Interviewer: How does a minibinder grip a site where methionines and other nonpolar side chains lie among charged groups and exposed strand backbone? The bacterial leucine-responsive regulatory protein poses that problem.

The target sequence is: MTMLDNYDHKILKLLQSDGRMTITELSNQIGLSKTPCLNRVRKLETKGYIRGYRALINHDLVNDNHIAFVQIKMDNTKTQALNAFNAAIMEIPEVVQCHMIASHFDYLLKVRTNNMESYRKVLGEKISALPHVQSSSTFVVMEEVKSYT

The starting binder is: SNPEDEFIDDVKAKFKAIKAEDKDPKMQRIIERFYMSLTFLGVNYLKEGKTLDEYAKEARIVLDKFLARWGKEGKRSFIRLYFLMLEAYEKKQ

Here is the predicted structure of the unmutated complex.
């Protein structure tokens, strides 16, 4: 895998800030003509440095703005148990983030739902059904002060 | 039904009434976040066998945070819910 140069880092930083920036705008800001700029962007995409583009949704306006963080304790952390959990979590769309945590608990989930009732259903039917879950603890978000995703 | 589900259900109707008294949709969401916070604090504490005093102390920290942030708009609703949740927790001890 080729090392990223200064132009590649500038492209990543600019697109991270504005994913709809045109090749014309990008090339002007980094000091390349359009063709080499476009080729670099395409290479960053095909090599996986850019995994994709997404809209940032105003969840207050679409009425799905309840966030909870869920601490998960596993009954064991052997590789087979972790792989089963990791595969199962991918099938739960309400879980918008999942991190394995180096602490006394094993995973931290970010869960987005519409309200208390939908959260209770997701917790009871989907999260509690995840393989090897020993226990969970819910921490409700008061306010999303800063979020990139 | 287990004590955690009973705890959640005991306050549900009164919560909905309190939320509906505030006509501002933003405040309704904030009131619901407060209710959810105290509810899942209570669920966690019931599982751990925590006393009413332990629940009340931690729930008061949450109340004070919501009062500091939205007390001008939500104080009455937050205080009413706080005491309802203490009552519901006590019944499940």
């Amino acid at each position: 895998m080729t090392m990223l140069d200064n132009y590649d880092h500038k492209i990543l930083k600019l697109l991270q800030s504005d994913g709809r920036m045109t090749i014309t705008e990008l090339s002007n800001q980094i000091g390349l003509s359009k063709t080499p700029c476009l080729n670099r962007v395409r290479k960053l995409e095909t090599k996986g440095y850019i995994r994709g583009y997404r809209a940032l949704i105003n969840h207050d306006l679409v009425n799905d703005n309840h966030i909870a963080f869920v601490q998960i304790k596993m009954d064991n952390t052997k590789t087979q148990a972790l792989n089963a959990f990791n595969a199962a979590i991918m099938e739960i769309p309400e879980v918008v983030q999942c991190h394995m945590i180096a602490s006394h608990f094993d995973y931290l989930l970010k869960v987005r739902t519409n309200n208390m009732e939908s959260y209770r259903k997701v917790l009871g039917e989907k999260i509690s059904a995840l393989p090897h879950v020993q226990s969970s603890s819910t921490f409700v978000v008061m306010e999303e002060v800063k979020s990139y995703t | 039904s287990n004590p955690e589900d009973e705890f959640i259900d005991d306050v549900k109707a009164k919560f909905k009434a309190i939320k509906a008294e505030d006509k501002d949709p933003k405040m309704q969401r904030i009131i619901e976040r407060f209710y959810m916070s105290l509810t899942f604090l209570g669920v966690n504490y019931l599982k751990e066998g925590k006393t009413l005093d332990e629940y009340a102390k931690e729930a008061r920290i949450v109340l004070d945070k919501f009062l500091a942030r939205w007390g001008k708009e939500g104080k009455r609703s937050f205080i009413r819910l706080y005491f309802l949740m203490l009552e519901a927790y006590e019944k499940k001890q």

Designer: Every structure and binding effect discussed here is computed, with none measured.

Interviewer: Binder loop residue D9 forms a salt bridge with target R120. On helix 2, E32 and N44 hydrogen-bond to the target backbone at M116 and T138. Should D9Y, E32H and N44T keep, gain or lose binding?

Designer: They are likely to lose a great deal. No reliable pose emerges, perhaps because three polar anchors change at once.

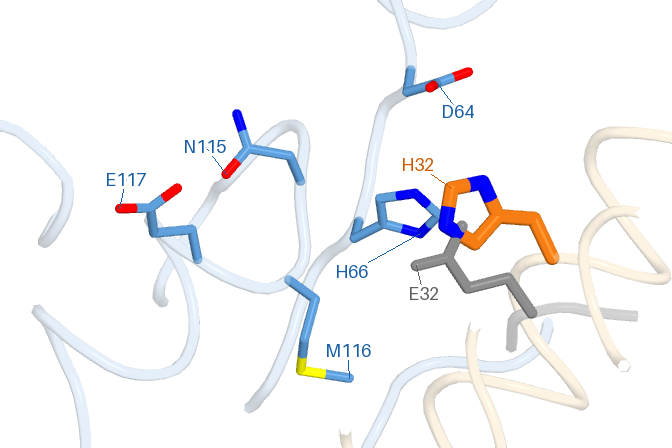
E32H is shown near target H66, N115 and M116, with the old side chain gray, the new one orange and target residues blue. Throughout, dashed lines are the polar contacts of just the one model drawn; the text counts only contacts that most of the models share.

Interviewer: Binder F40 lies against target M116, Y119 and T138, N44 against target S137, and K65 against target M142. True or false: F40T, N44V and K65W would favor binding.

Designer: False; predicted binding falls sharply, and the binder's placement is uncertain. Losing the ring at 40 may contribute.

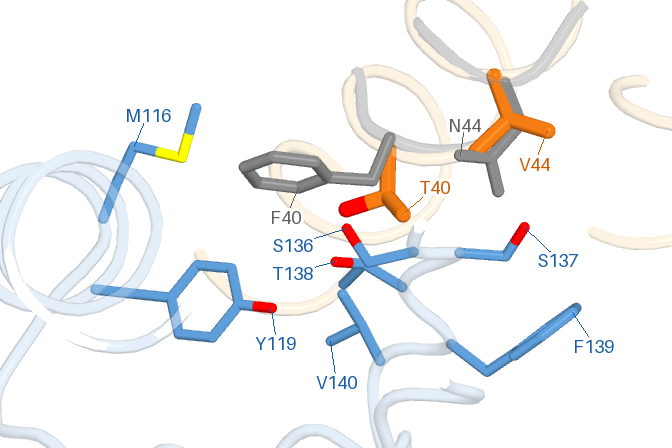
F40T and N44V are laid onto the earlier pose near target Y119, S137 and T138.

Interviewer: Is F40Y with F66W harmful or helpful? Binder F66, on helix 3, touches target M142.

Designer: Helpful, by prediction, so this variant becomes the current lead. Y40 meets target Y119 and T138, while W66 retains target M142. Both stay aromatic, and the larger indole may cover the methionine better, but neither edit is isolated.

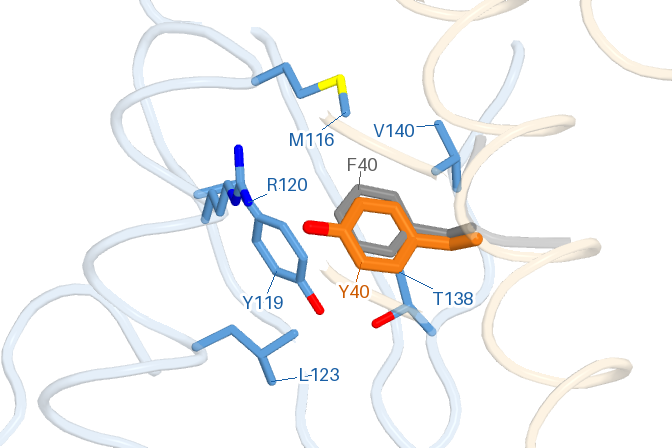
F40Y is shown near target Y119, L123 and T138.

Interviewer: On helix 2, R29 hydrogen-bonds to target N63, and W66 covers target M142 from helix 3. Are R29S and W66I favorable or unfavorable?

Designer: Strongly unfavorable in the model. S29 makes no lasting contact, probably being too short, while I66 still touches target M142 but offers less surface.

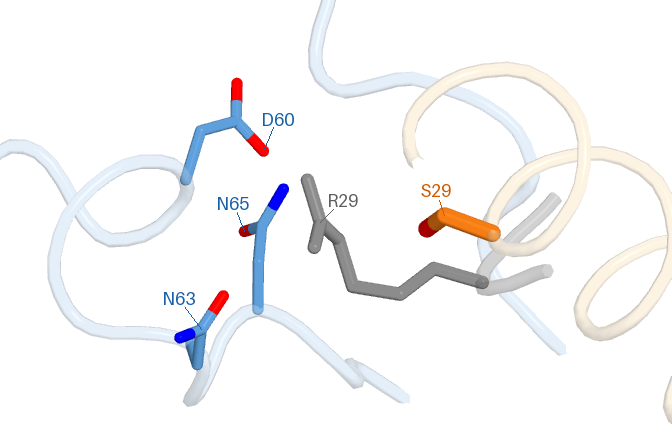
R29S is shown with target D60, N63 and N65.

Interviewer: K12, on helix 1, sits near the target's similarly charged R120. Binder R33 hydrogen-bonds to target N65 and the M142 backbone, and binder N44 to the target's T138 backbone. What is expected of K12E, R33L and N44D?

Designer: A likely gain in binding, and all three carry forward. L33 rests on target H66 and V140, and D44 hydrogen-bonds to target S137. E12 touches target M116 and may relieve repulsion, although it now neighbors the target's negative E117.

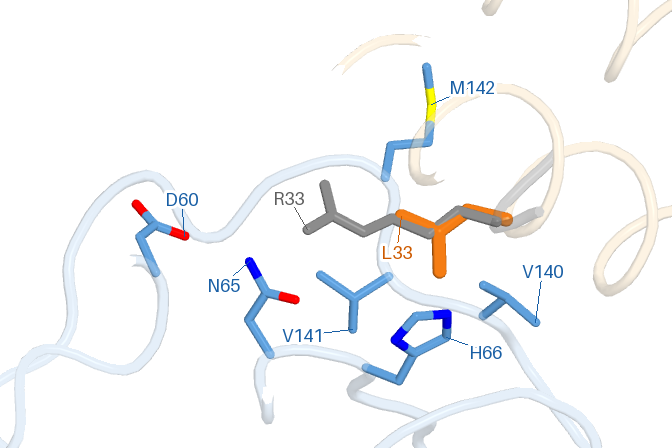
R33L is shown with target N65, H66, V140 and M142.

Interviewer: Y40 now contacts target Y119, L123 and T138, and W66 still meets target M142. True or false: Y40W with W66I would favor binding.

Designer: False; it is predicted to be far weaker. W40 additionally reaches target M116 and R120, and I66 keeps its partner, so these contacts don't explain the drop.

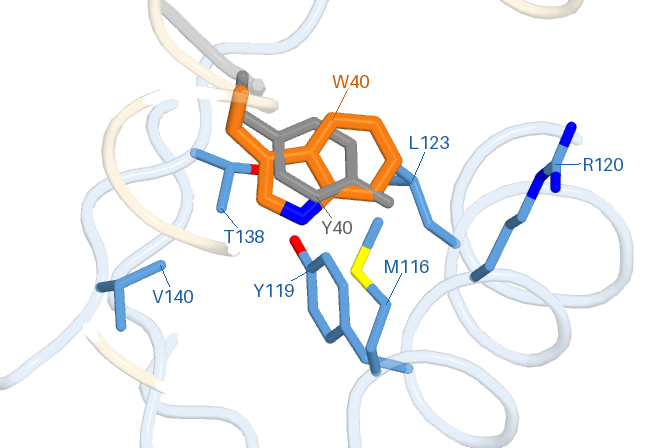
Y40W is shown with target M116, Y119, R120 and L123.

Interviewer: On helix 2, M36 lies against target M116, Y119 and V140, a turn from binder Y40. Do M36A and Y40I harm or help?

Designer: They harm modelled binding greatly. A36 reaches only target M116, and I40 loses target L123, suggesting an underfilled interface center.

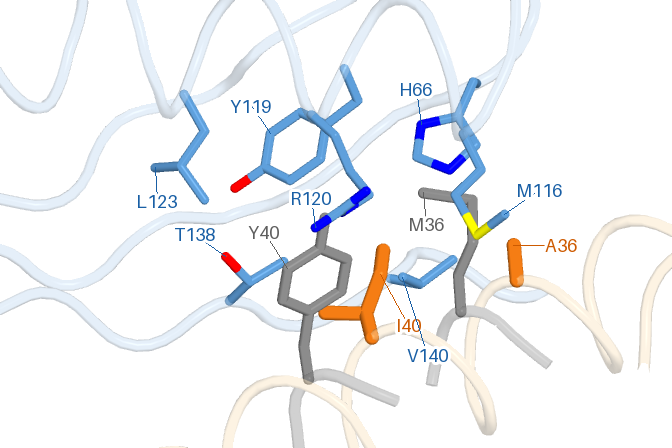
M36A and Y40I are shown with target M116, Y119 and V140.

Interviewer: The binder's terminal S1 has no stable partner on the target. Is S1R favorable or unfavorable?

Designer: Neither; the prediction looks neutral. R1 also finds no partner, and the current lead stands.

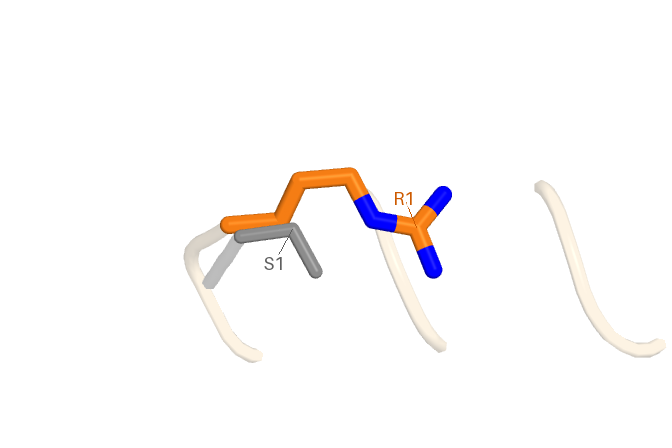
S1R is shown with no target residue near enough to draw.

Interviewer: Binder M36 and Y40 both touch target Y119. Would M36I with Y40E keep, gain or lose binding?

Designer: It is likely to lose heavily, with no dependable pose. Burying a carboxylate among nonpolar groups could be costly, and branched isoleucine may fit less well than flexible methionine.

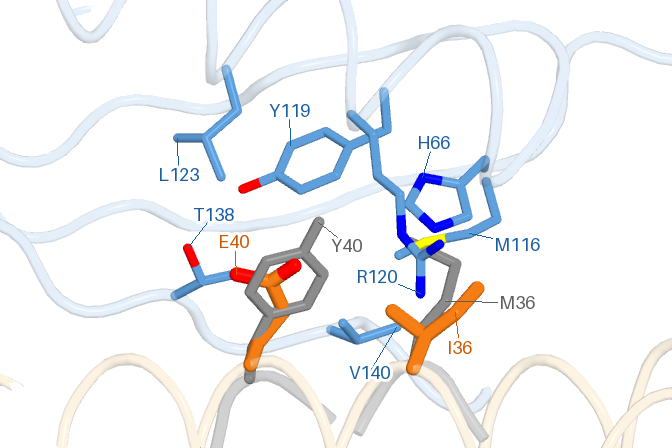
M36I and Y40E are shown with target M116, Y119 and L123.

Interviewer: F15, on helix 1, touches target M116. True or false: F15L would favor binding.

Designer: False; computed binding weakens. L15 keeps that contact, but binder E12 leaves target M116 and binder K16 loses its salt bridge to target E117. The ring may help position helix 1.

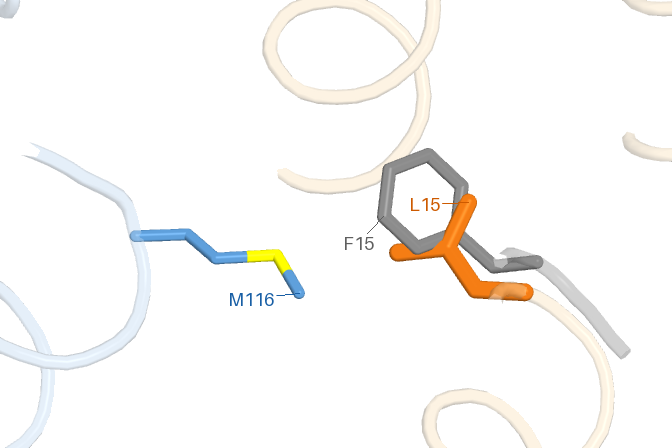
F15L is shown beside target M116.

Interviewer: F7, in the binder's opening loop, has no persistent target contact. Is F7Y harmful or helpful?

Designer: Helpful, the model suggests, and it joins the current lead. Y7 has no steady partner either, so the effect may be indirect. Binder P25 and R29 gain hydrogen bonds to target N63, while binder E12 and F15 leave target M116.

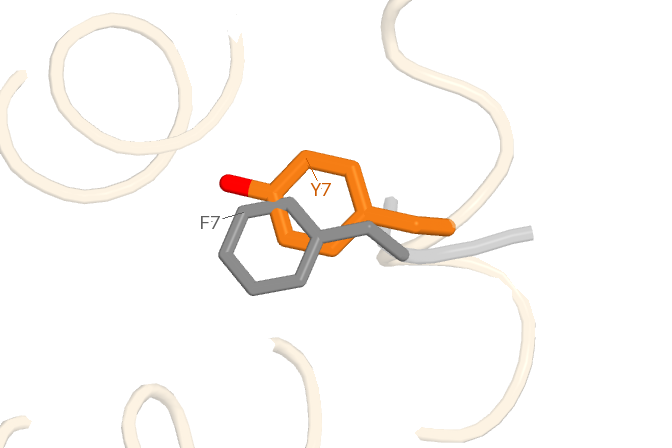
F7Y is shown with no target residue in drawing range.

Interviewer: On helix 2, Y35 leans on target M116, and Y40 on target Y119, L123 and T138. Are Y35M and Y40F favorable or unfavorable?

Designer: Very unfavorable, by prediction. Both keep those partners, leaving the cause unclear, though binder K47 and P25 lose hydrogen bonds to the target.

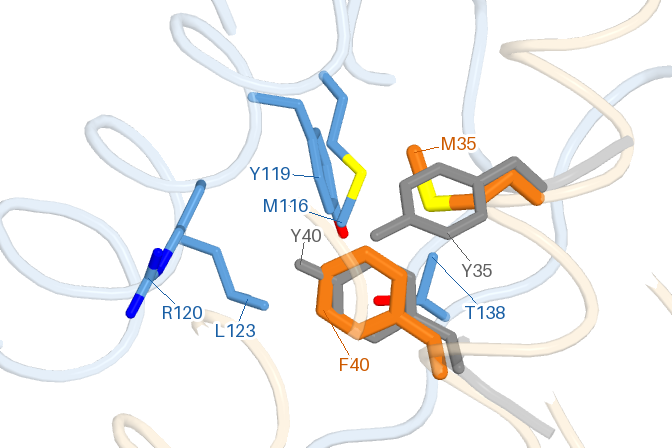
Y35M and Y40F are shown with target M116, Y119 and T138.

Interviewer: R29 now forms a salt bridge with target D60 and hydrogen bonds with target N63 and N65. How should binding respond to R29L, with Y40D replacing the ring beside target Y119?

Designer: A large loss is expected, and no trustworthy pose remains. Leucine's side chain cannot make those polar links, and aspartate probably suits the nonpolar patch poorly.

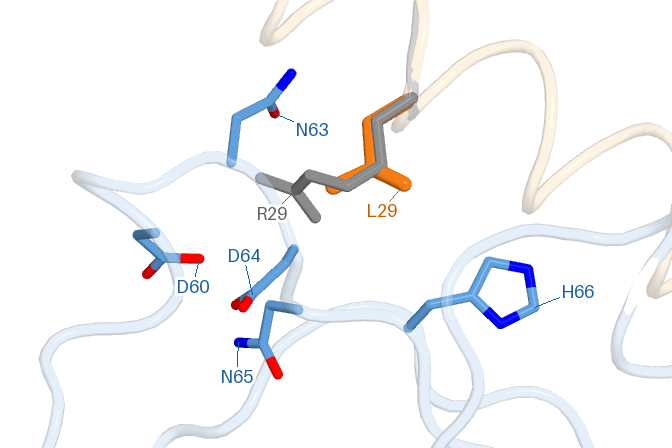
R29L is laid onto the earlier pose near target D60, N63 and N65.

Interviewer: Binder L33 and M36 both touch target H66 and V140, and farther along helix 2, K47 hydrogen-bonds to the target's S136 backbone. True or false: L33I, M36F and K47N would favor binding.

Designer: False; modelled binding drops steeply. F36 keeps methionine's partners, but I33 loses target V140 and N47 loses the hydrogen bond, plausibly for lack of reach.

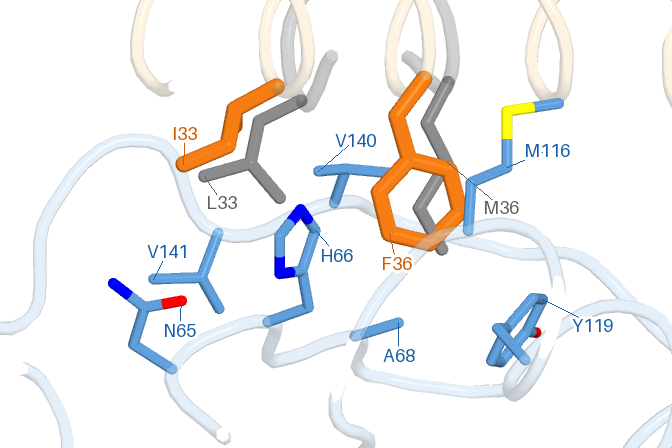
L33I and M36F are shown with target H66, Y119 and V140.

Interviewer: S37, on helix 2, touches target V140, and K47 has that backbone bond. Is S37F with K47L harmful or helpful?

Designer: Very harmful, according to the prediction. F37 still meets target V140, but L47 cannot donate lysine's hydrogen bond, and binder D9 loses its salt bridge. Added bulk or lost polar links could be responsible.

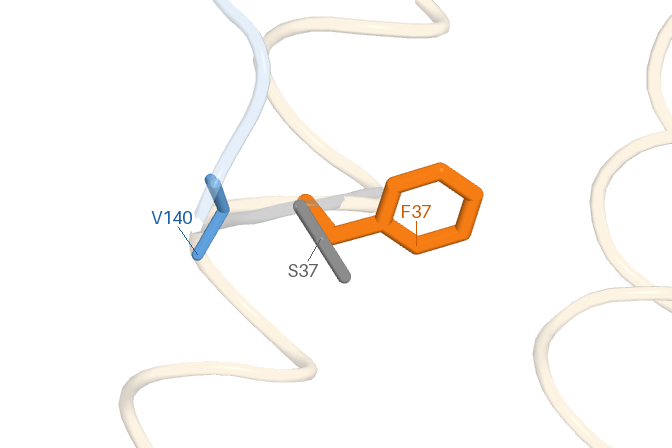
S37F is shown beside target V140.

Interviewer: Binder loop residue D5 pairs with the charge of target R120, and the backbone of P25, on helix 2, hydrogen-bonds to target N63. Are D5W and P25Y favorable or unfavorable?

Designer: Unfavorable, as computed. W5 rests against target R120 and L123, while Y25 only grazes target N63. The new packing seemingly fails to repay the lost polar bonds.

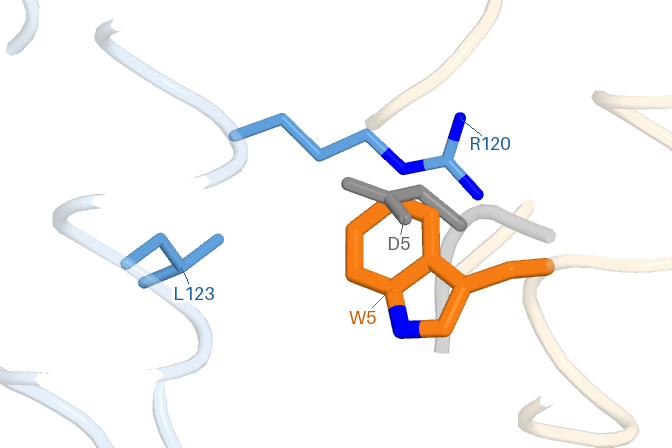
D5W is shown with target R120 and L123.

Interviewer: On helix 2, T39 contacts target M116, while Y40 meets target Y119, L123 and T138. Should T39Y with Y40F keep, gain or lose binding?

Designer: It is likely to lose a lot. Those contacts persist, but binder D5 and D9 lose their salt bridges to target R120, possibly because the bulkier Y39 displaces their loop.

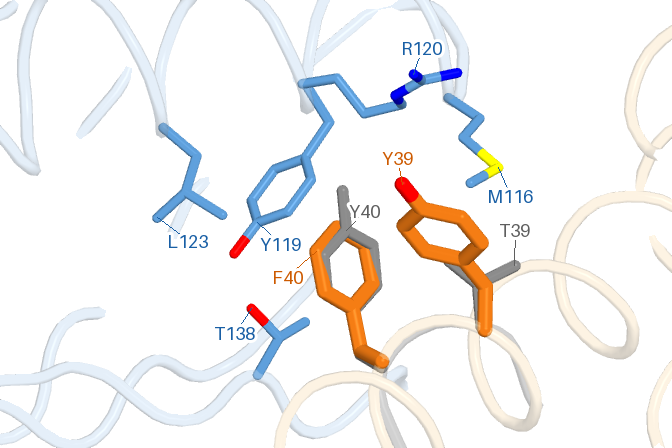
T39Y and Y40F are shown with target M116, Y119 and R120.

Interviewer: Which design comes out best?

Designer: The one carrying F7Y, K12E, R33L, F40Y, N44D and F66W. It is predicted to bind far better than the start, with a confidently modelled interface.

Its sequence is: SNPEDEYIDDVEAKFKAIKAEDKDPKMQRIIELFYMSLTYLGVDYLKEGKTLDEYAKEARIVLDKWLARWGKEGKRSFIRLYFLMLEAYEKKQ

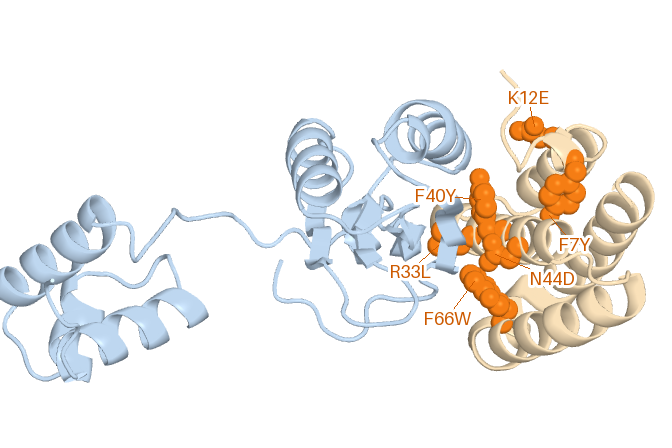
The final complex shows the target in pale blue, the binder in pale orange and side chains changed from the start as orange spheres.

Interviewer: What does this target want from a binder?

Designer: The predictions favor a largely nonpolar face on helix 2, with L33, Y35, M36 and Y40 covering target H66, M116, Y119, L123 and V140. On helix 3, they favor aromatic W66 and W70 against target M142. Around that core they favor polar partners: acidic D5, D9 and E12 for target R120, R29 for target D60 and N63, D44 for target S137, K47 for the target's S136 backbone, and R69 for target E143. Binder Y7 and F15 seem to help indirectly.

They disfavor variants that shrink the central side chains, put an acid at 40, or trade polar anchors for hydrophobic groups. Every variant replacing Y40 fares far worse, but each carries another edit, so the preference for tyrosine remains an inference.